A methionine in a loop of the target, a DUF3471 domain-containing protein from Spirosomataceae, lay where all three binding loops of a nanobody met. Beside it were an aspartate and a tyrosine, and nearby stretched a patch of aromatic and aliphatic side chains.

The target sequence was: MKALFLSALLMYTSAAVSPVSAHNTPNQASAFITADDKELQQYAGTYTFTENGTFQKLTITVEKGELYGQVDSNESYKLVKQSEPDSYKSTSTYGSVYTFTRDPNTKAVTGFRMKIMDYNLEGKKDKQ

The starting nanobody (VHH) was: QVQLVESGGGLVQAGGSLRLSCAASRRTVLIAVMAWFRQAPGKEREFVAKIRWLGGTTTYGDSVKGRFTISRDKGKNTVYLQMDSLKPEDTAVYYCAALSLSSLFSGNVEYDYWGQGTQVTVSS

Structure prediction before any mutation:
Amino acid sequence: MKALFLSALLMYTSAAVSPVSAHNTPNQASAFITADDKELQQYAGTYTFTENGTFQKLTITVEKGELYGQVDSNESYKLVKQSEPDSYKSTSTYGSVYTFTRDPNTKAVTGFRMKIMDYNLEGKKDKQ
Amino acid sequence: QVQLVESGGGLVQAGGSLRLSCAASRRTVLIAVMAWFRQAPGKEREFVAKIRWLGGTTTYGDSVKGRFTISRDKGKNTVYLQMDSLKPEDTAVYYCAALSLSSLFSGNVEYDYWGQGTQVTVSS
């Protein structure tokens, strides 16, 4: 595995692969995407809440193998995987729980539900 | 915004009952918790009771547990405080308070909406 300017791949993992180099990137290189980050990227993006009078936007990002969620302009919090599929709990003090929703045929992430303080809110993933 | 207006206060003899109401105009915000507080002259404000607006889970201050009951009617946007077995020590101005979902999400632990209060006087 060599990484030149053209492609900086990854840091790695595993046995299954071969030589992703350690350090292929010059100073201007972007962050590397690991295998864990790549799987988490399916959730990343912006989402619009269904009208609820309080919240408008959810922004999901991936950083260093973790999901982060930001509602509107509030603080971004880490989201911790739960036992249910596609379910993550915010590390904020009040612990909102997100369940991402998918198209049943394509399996693409298309939206979310959010449970907080007995409210069940929801939204759709914005198109790119 | 939400506006809170209390009613139902008055004068009552010890051992009697009163029911307070707090009407909430739920214009553009979701409410997480509604609460009652009270303040007697020269004393600090005291927590009385709270209720999770949708789930209905209740919590009471030790001085009123077993005598007071908080409830709400979601259709009328109103929270109630049923006060039974009243004592002169219950004499205070009673305030309705609300914690919005957005303030909760911002990490704010203080109630962000308050009513003007209603006087309860319990005579011996």

All structures and changes in binding described here were predicted by computation, and none was confirmed by measurement. Residues are numbered sequentially along each chain, not by an antibody scheme.

The methionine, M117, was touched by the binder's A32 in CDR1, R52 in CDR2, and L101 and L104 in CDR3. Each step mutated the running best, initially this starting nanobody, and was judged against it.

The first step combined V33I in CDR1 with S106A in CDR3. V33 only grazed the target's M117, and S106 its N74. In the predictions, the pair appeared to boost binding, and it became the running best. I33 now packed against M117, the pose shifted, and the binder's F105 reached target N74, which A106 still only brushed. The extra carbon of isoleucine plausibly filled a gap beside the methionine, although neither mutation was tested alone.

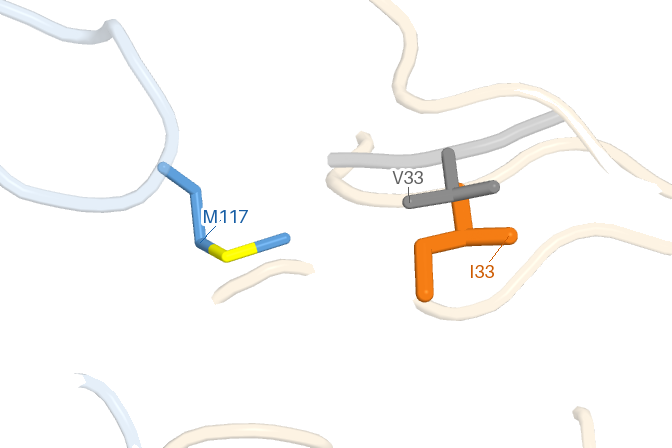
V33I beside target M117, with the old side chain in gray, the new one in orange and target residues in blue. Here and below, any dashes link polar atoms that lie close in one sampled model; a bond that most other predictions lack is treated as absent in the text.

Next came L30Q in CDR1 and G55L in CDR2. L30 lay against target T54 and Y119, while the backbone of G55 hydrogen-bonded to target D118. The predicted effect on binding was strongly negative, and both were dropped. The variant could not be placed reliably on the target. A polar amide may have suited the leucine's niche poorly, or the CDR2 backbone may have needed the freedom of glycine.

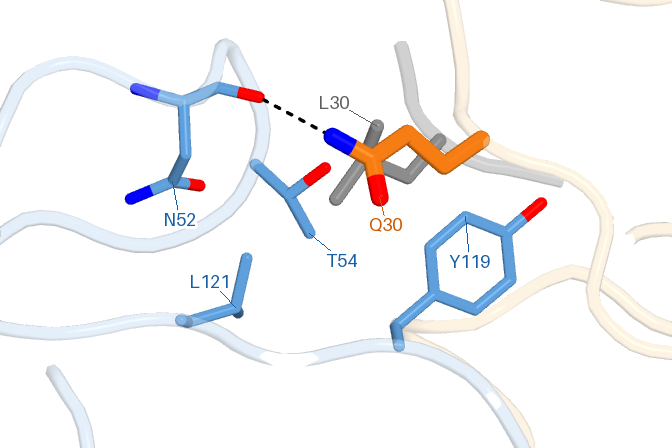
L30Q among target N52, T54, Y119 and L121.

The third step made two CDR3 mutations, L101F and A106V. L101 nestled among target F55, I116, M117 and Y119, and A106 skimmed target N74. Following these mutations, the modelled complex was far less stable, and the running best stood. No dependable pose emerged. Both side chains had grown, so crowding was a reasonable guess, particularly at the well-surrounded position 101.

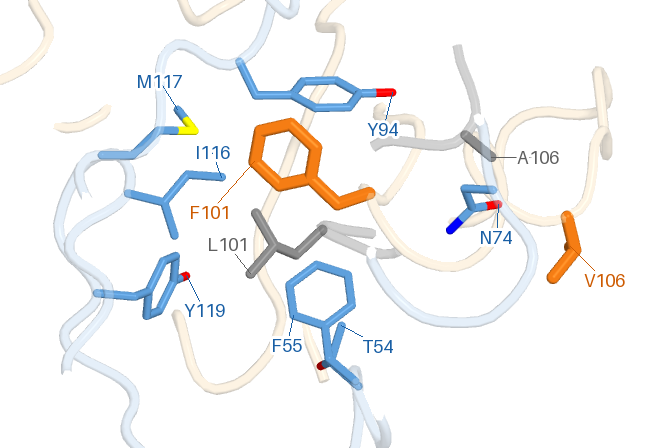
L101F and A106V, with target residues including F55, N74, I116, M117 and Y119.

T28S and A32V followed in CDR1, where T28 lightly touched target G53 and A32 rested on target M117. The variant's predicted grip loosened, and it was set aside. S28 kept the faint contact, but V32 packed against target Y119 instead of M117, and the pose moved. The space beside the methionine may have been too small for a branched side chain.

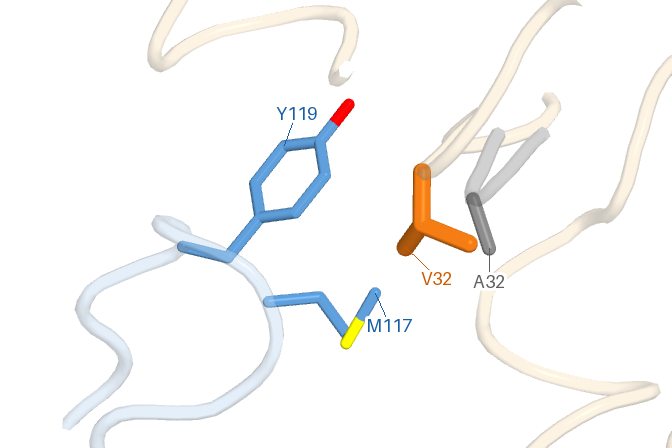
A32V with target M117 and Y119.

The fifth step replaced two leucines through L30F and L101M. The first lay on target T54 and Y119, the second on target F55, I116, M117 and Y119. By computation, the pair appeared to compromise binding severely and was not kept. There was no trustworthy pose to inspect. Since both replacements were hydrophobic, shape probably mattered at one or both positions.

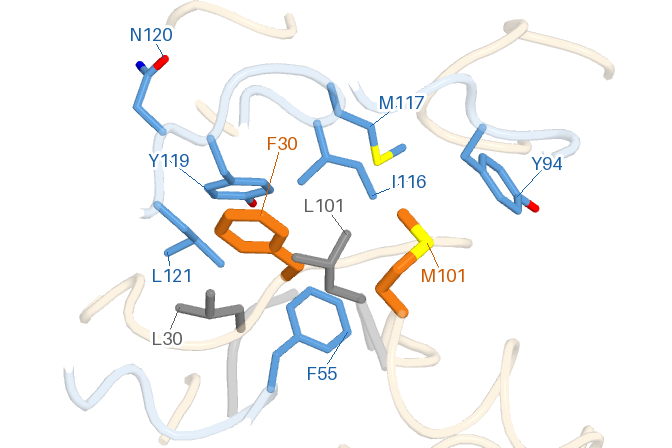
L30F and L101M, with target residues including F55, I116, M117, Y119 and L121.

L104V was then paired with V109L in CDR3. L104 packed against target Y94 and M117, whereas V109 had no lasting contact. The computed effect on binding was positive, and the variant became the running best. V104 held both partners, L109 found no steady one, and the binder's F105 packed against target M114, as it had at the start. The smaller valine may have let the loop settle, though an indirect contribution from L109 was also possible.

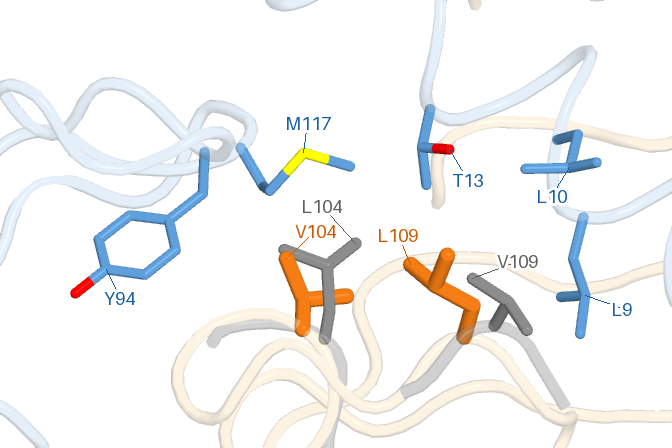
L104V and V109L with target L9, L10, T13, Y94 and M117, the old binder laid onto the new pose.

The seventh step was the single CDR2 mutation R52F. The arginine lay along target M117 and formed a salt bridge with target D118. After the substitution, the complex was predicted to be less stable, and R52 stayed. F52 still packed against M117, and the binder's R27 gained a hydrogen bond to target Y119, but the salt bridge was gone. A ring could apparently stand in for the arginine's aliphatic stem, but not for its charge.

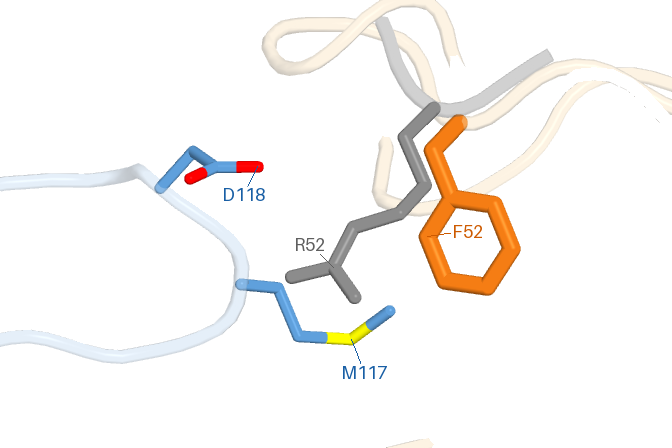
R52F beside target M117 and D118.

R52L was tried together with Y111D in CDR3, replacing the same partner of target M117 and D118 along with a tyrosine that had no steady contact. The modelled grip loosened, and neither mutation was retained. L52 packed against M117 without a salt bridge. Elsewhere, binder L109 met target L6, and binder F105 lost target M114. The missing charge pair was again a likely cause.

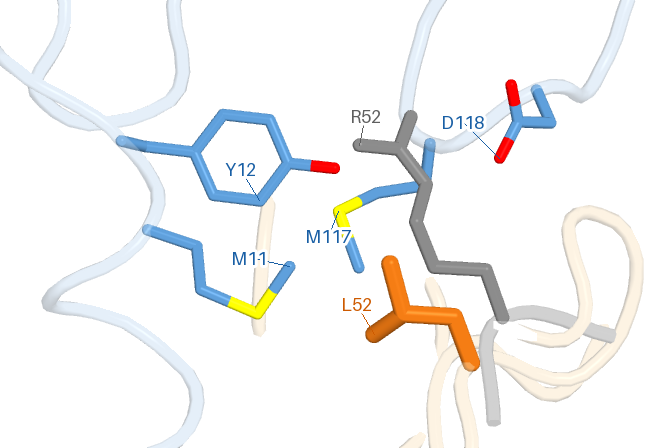
R52L with target M11, Y12, M117 and D118.

The ninth step made R52L alone, again removing the arginine that spanned target M117 and D118. In the calculations it appeared to compromise binding greatly, leaving the running best unchanged. The pose shifted, and L52 scarcely reached M117, so both roles of the arginine seemed lost. The comparison suggested that Y111D had softened the previous loss, though position 111 had no steady contact to explain it.

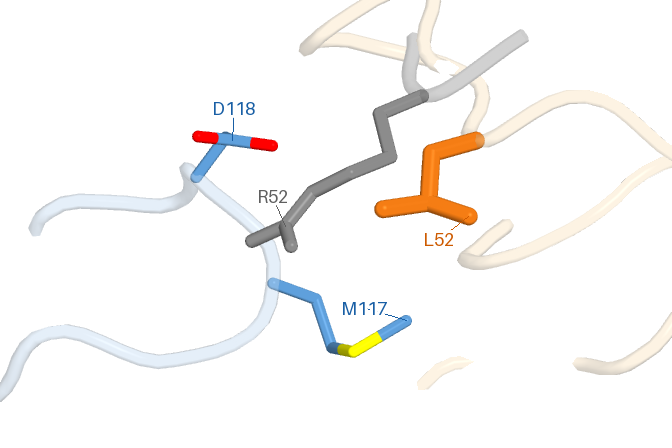
R52L beside target M117 and D118.

A106S and L109V then restored two starting residues in CDR3. A106 had only brushed target N74, and L109 had no consistent partner. The predicted effect was negative, so alanine and leucine remained. S106 and V109 were just as peripheral, yet binder F105 lost its packing against target M114. That contact had also accompanied the arrival of L109, hinting that this position influenced how the loop sat.

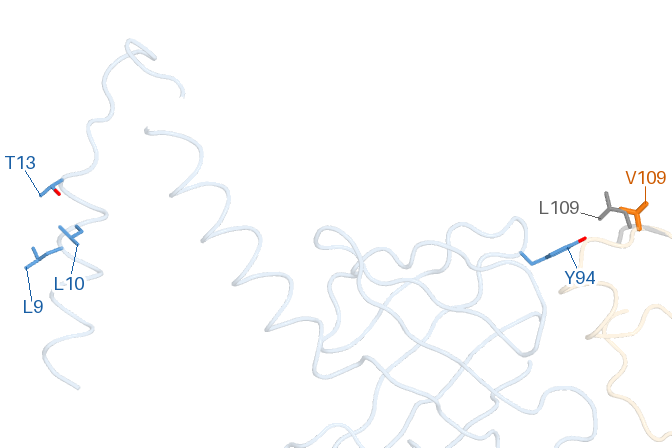
L109V with target L9, L10, T13 and Y94.

The eleventh step joined V29H in CDR1 to A106T in CDR3. The old residues made glancing contacts with target T54 and N74, respectively. Following the mutations, the modelled complex was about equally stable, and the running best was kept. H29 grazed target G53 and T54, and T106 grazed target N74 and Y77. Such light contacts probably offered little to gain or lose.

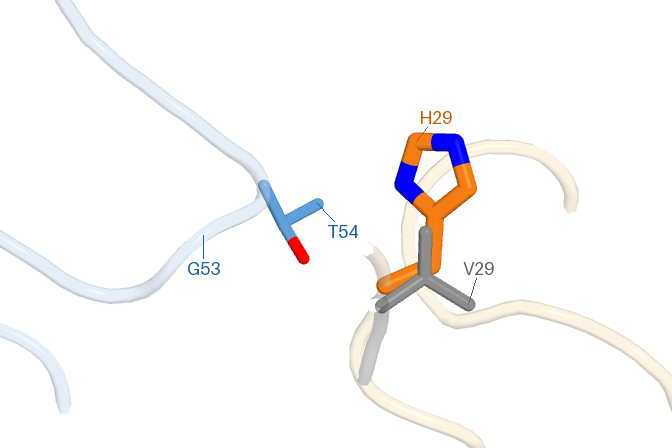
V29H near target G53 and T54.

L30E was made alone in CDR1. The leucine packed against target T54, Y119 and L121, and its backbone hydrogen-bonded to T54. The variant's computed grip loosened sharply, and it was discarded. E30 packed against Y119 and hydrogen-bonded to it, but gave up T54 and L121. Binder V104 gained target I116, while binder L101 lost target M117. One new hydrogen bond probably could not repay the cost of drawing a carboxylate out of water onto a largely nonpolar patch.

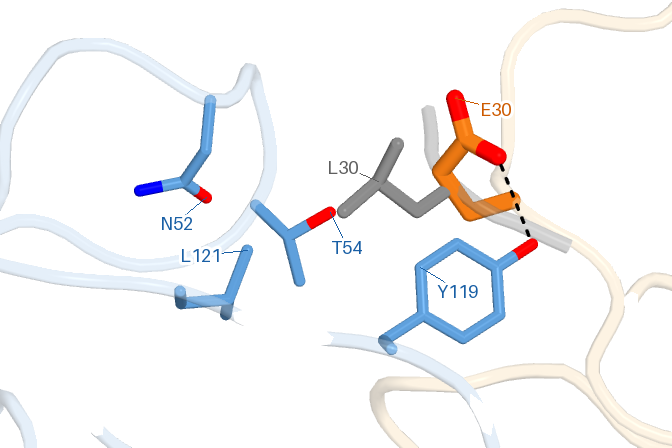
L30E among target N52, T54, Y119 and L121.

The thirteenth step combined R52S in CDR2 with F105R in CDR3. R52 engaged target M117 and D118, and F105 sat against target F55, V71, N74, M114 and I116. As modelled, the pair appeared to damage binding badly and was rejected. No reliable pose was found. Removing the salt bridge and placing a charge in a hydrophobic pocket could each have contributed.

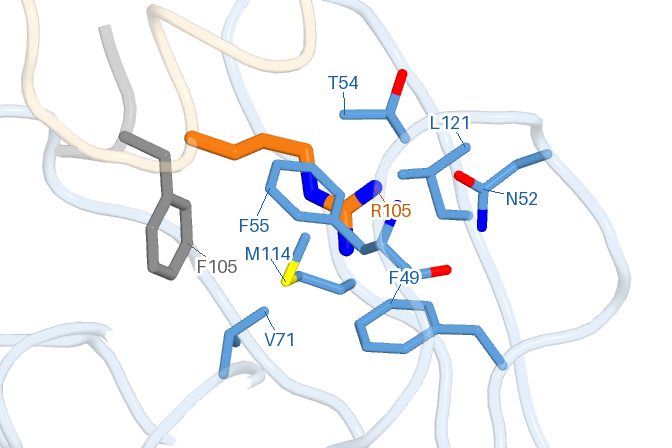
F105R with target residues including F55, V71 and M114, the variant laid onto the earlier design's pose.

L30P in CDR1 came next, with F105M in CDR3. L30 had its backbone bond to target T54 and its packing against T54, Y119 and L121, while F105 occupied the pocket just described. The predicted effect on binding was positive, and both mutations entered the running best. In a shifted pose, P30 packed only against Y119, and M105 kept target F55, V71, M114 and I116 but not N74. Binder L99 now packed against target Y94, to which the backbone of binder N108 also hydrogen-bonded. Binder V104 gained target I116, and binder L101 lost target M117. A flexible methionine and a rigid, uncharged proline may together have allowed more of CDR3 to lie on the target, but their shares could not be separated.

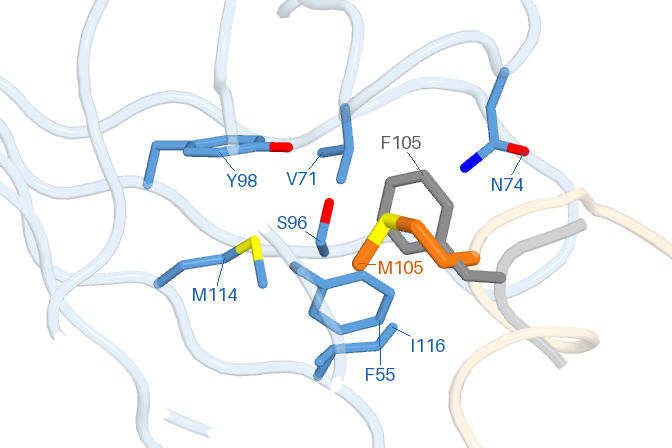
F105M with target residues including F55, V71, N74, M114 and I116.

The fifteenth step paired G55P in CDR2 with L109V in CDR3. The backbone of G55 bonded to target D118, and L109 by now packed against target T93. With these mutations the complex was predicted to be less stable, and neither was carried forward. P55 merely brushed D118, and V109 only grazed target T93 and Y94. Proline lacks an amide hydrogen and restricts the backbone, while valine has less reach than leucine, so either could have accounted for the loss.

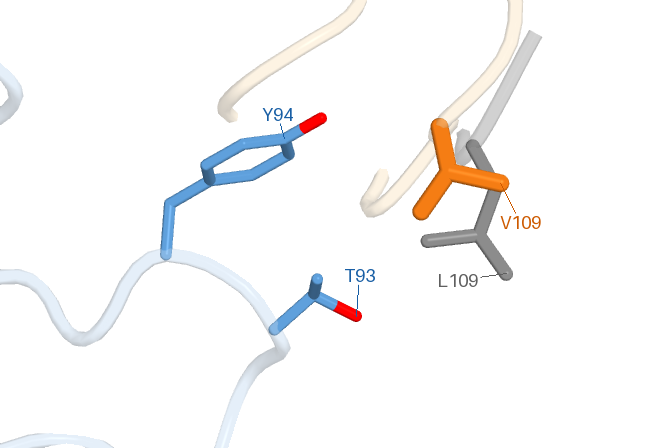
L109V beside target T93 and Y94.

S102K changed a CDR3 serine that lay just within reach of target T54 and F55. The variant's predicted grip tightened, and it became the running best. K102 packed against both residues without forming a salt bridge, which suggested that its long aliphatic stem was the useful part. The backbones of binder A106 and G107 gained hydrogen bonds to target Y77 and T93, respectively, although binder L101 lost target I116.

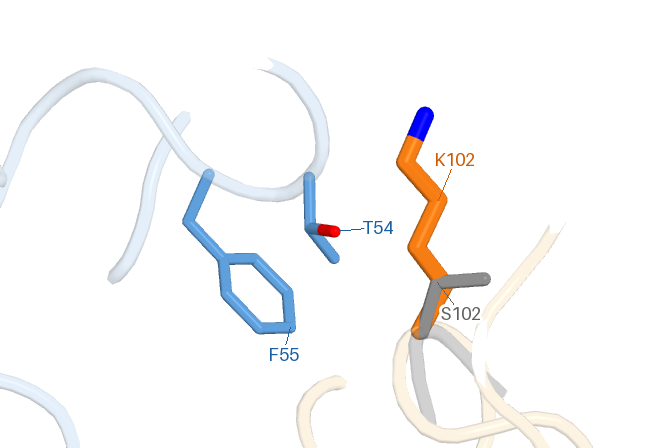
S102K beside target T54 and F55.

This variant was the best overall, carrying L30P, V33I, S102K, L104V, F105M, S106A and V109L. Its interface was modelled with confidence, and it was predicted to bind far better than the starting nanobody.

Its sequence was: QVQLVESGGGLVQAGGSLRLSCAASRRTVPIAIMAWFRQAPGKEREFVAKIRWLGGTTTYGDSVKGRFTISRDKGKNTVYLQMDSLKPEDTAVYYCAALSLKSVMAGNLEYDYWGQGTQVTVSS

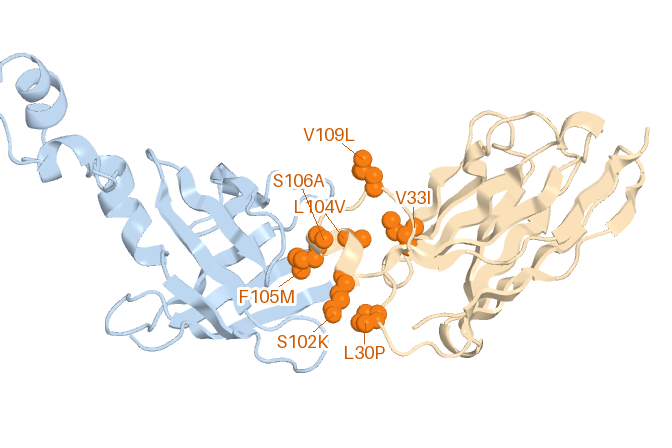
The whole final complex, with the target in pale blue, the binder in pale orange and the side chains that differ from the start as orange spheres.

The predictions favored a binder that enclosed target M117 with compact nonpolar side chains, here A32, I33 and V104, and met target D118 with the charge of R52 and the backbone of G55. On the target's hydrophobic patch, they favored leucine at binder position 101 against F55 and Y119, methionine at 105 among F55, V71, M114 and I116, and the long stem of lysine at 102 over T54 and F55. Target Y119 was served by a nonpolar binder residue at 30, leucine or proline, along with binder L54 and the backbone of I31. Binder L99, L109 and the backbone from 106 to 108 extended the interface to target Y77, T93 and Y94.

The clearest things to avoid, on the evidence of single mutations, were losing the binder's arginine at 52 and placing a negative charge at 30. Paired mutations argued less directly against glutamine or phenylalanine at 30, valine at 32, replacing G55 or L101, shortening L109, and putting a charge at 105.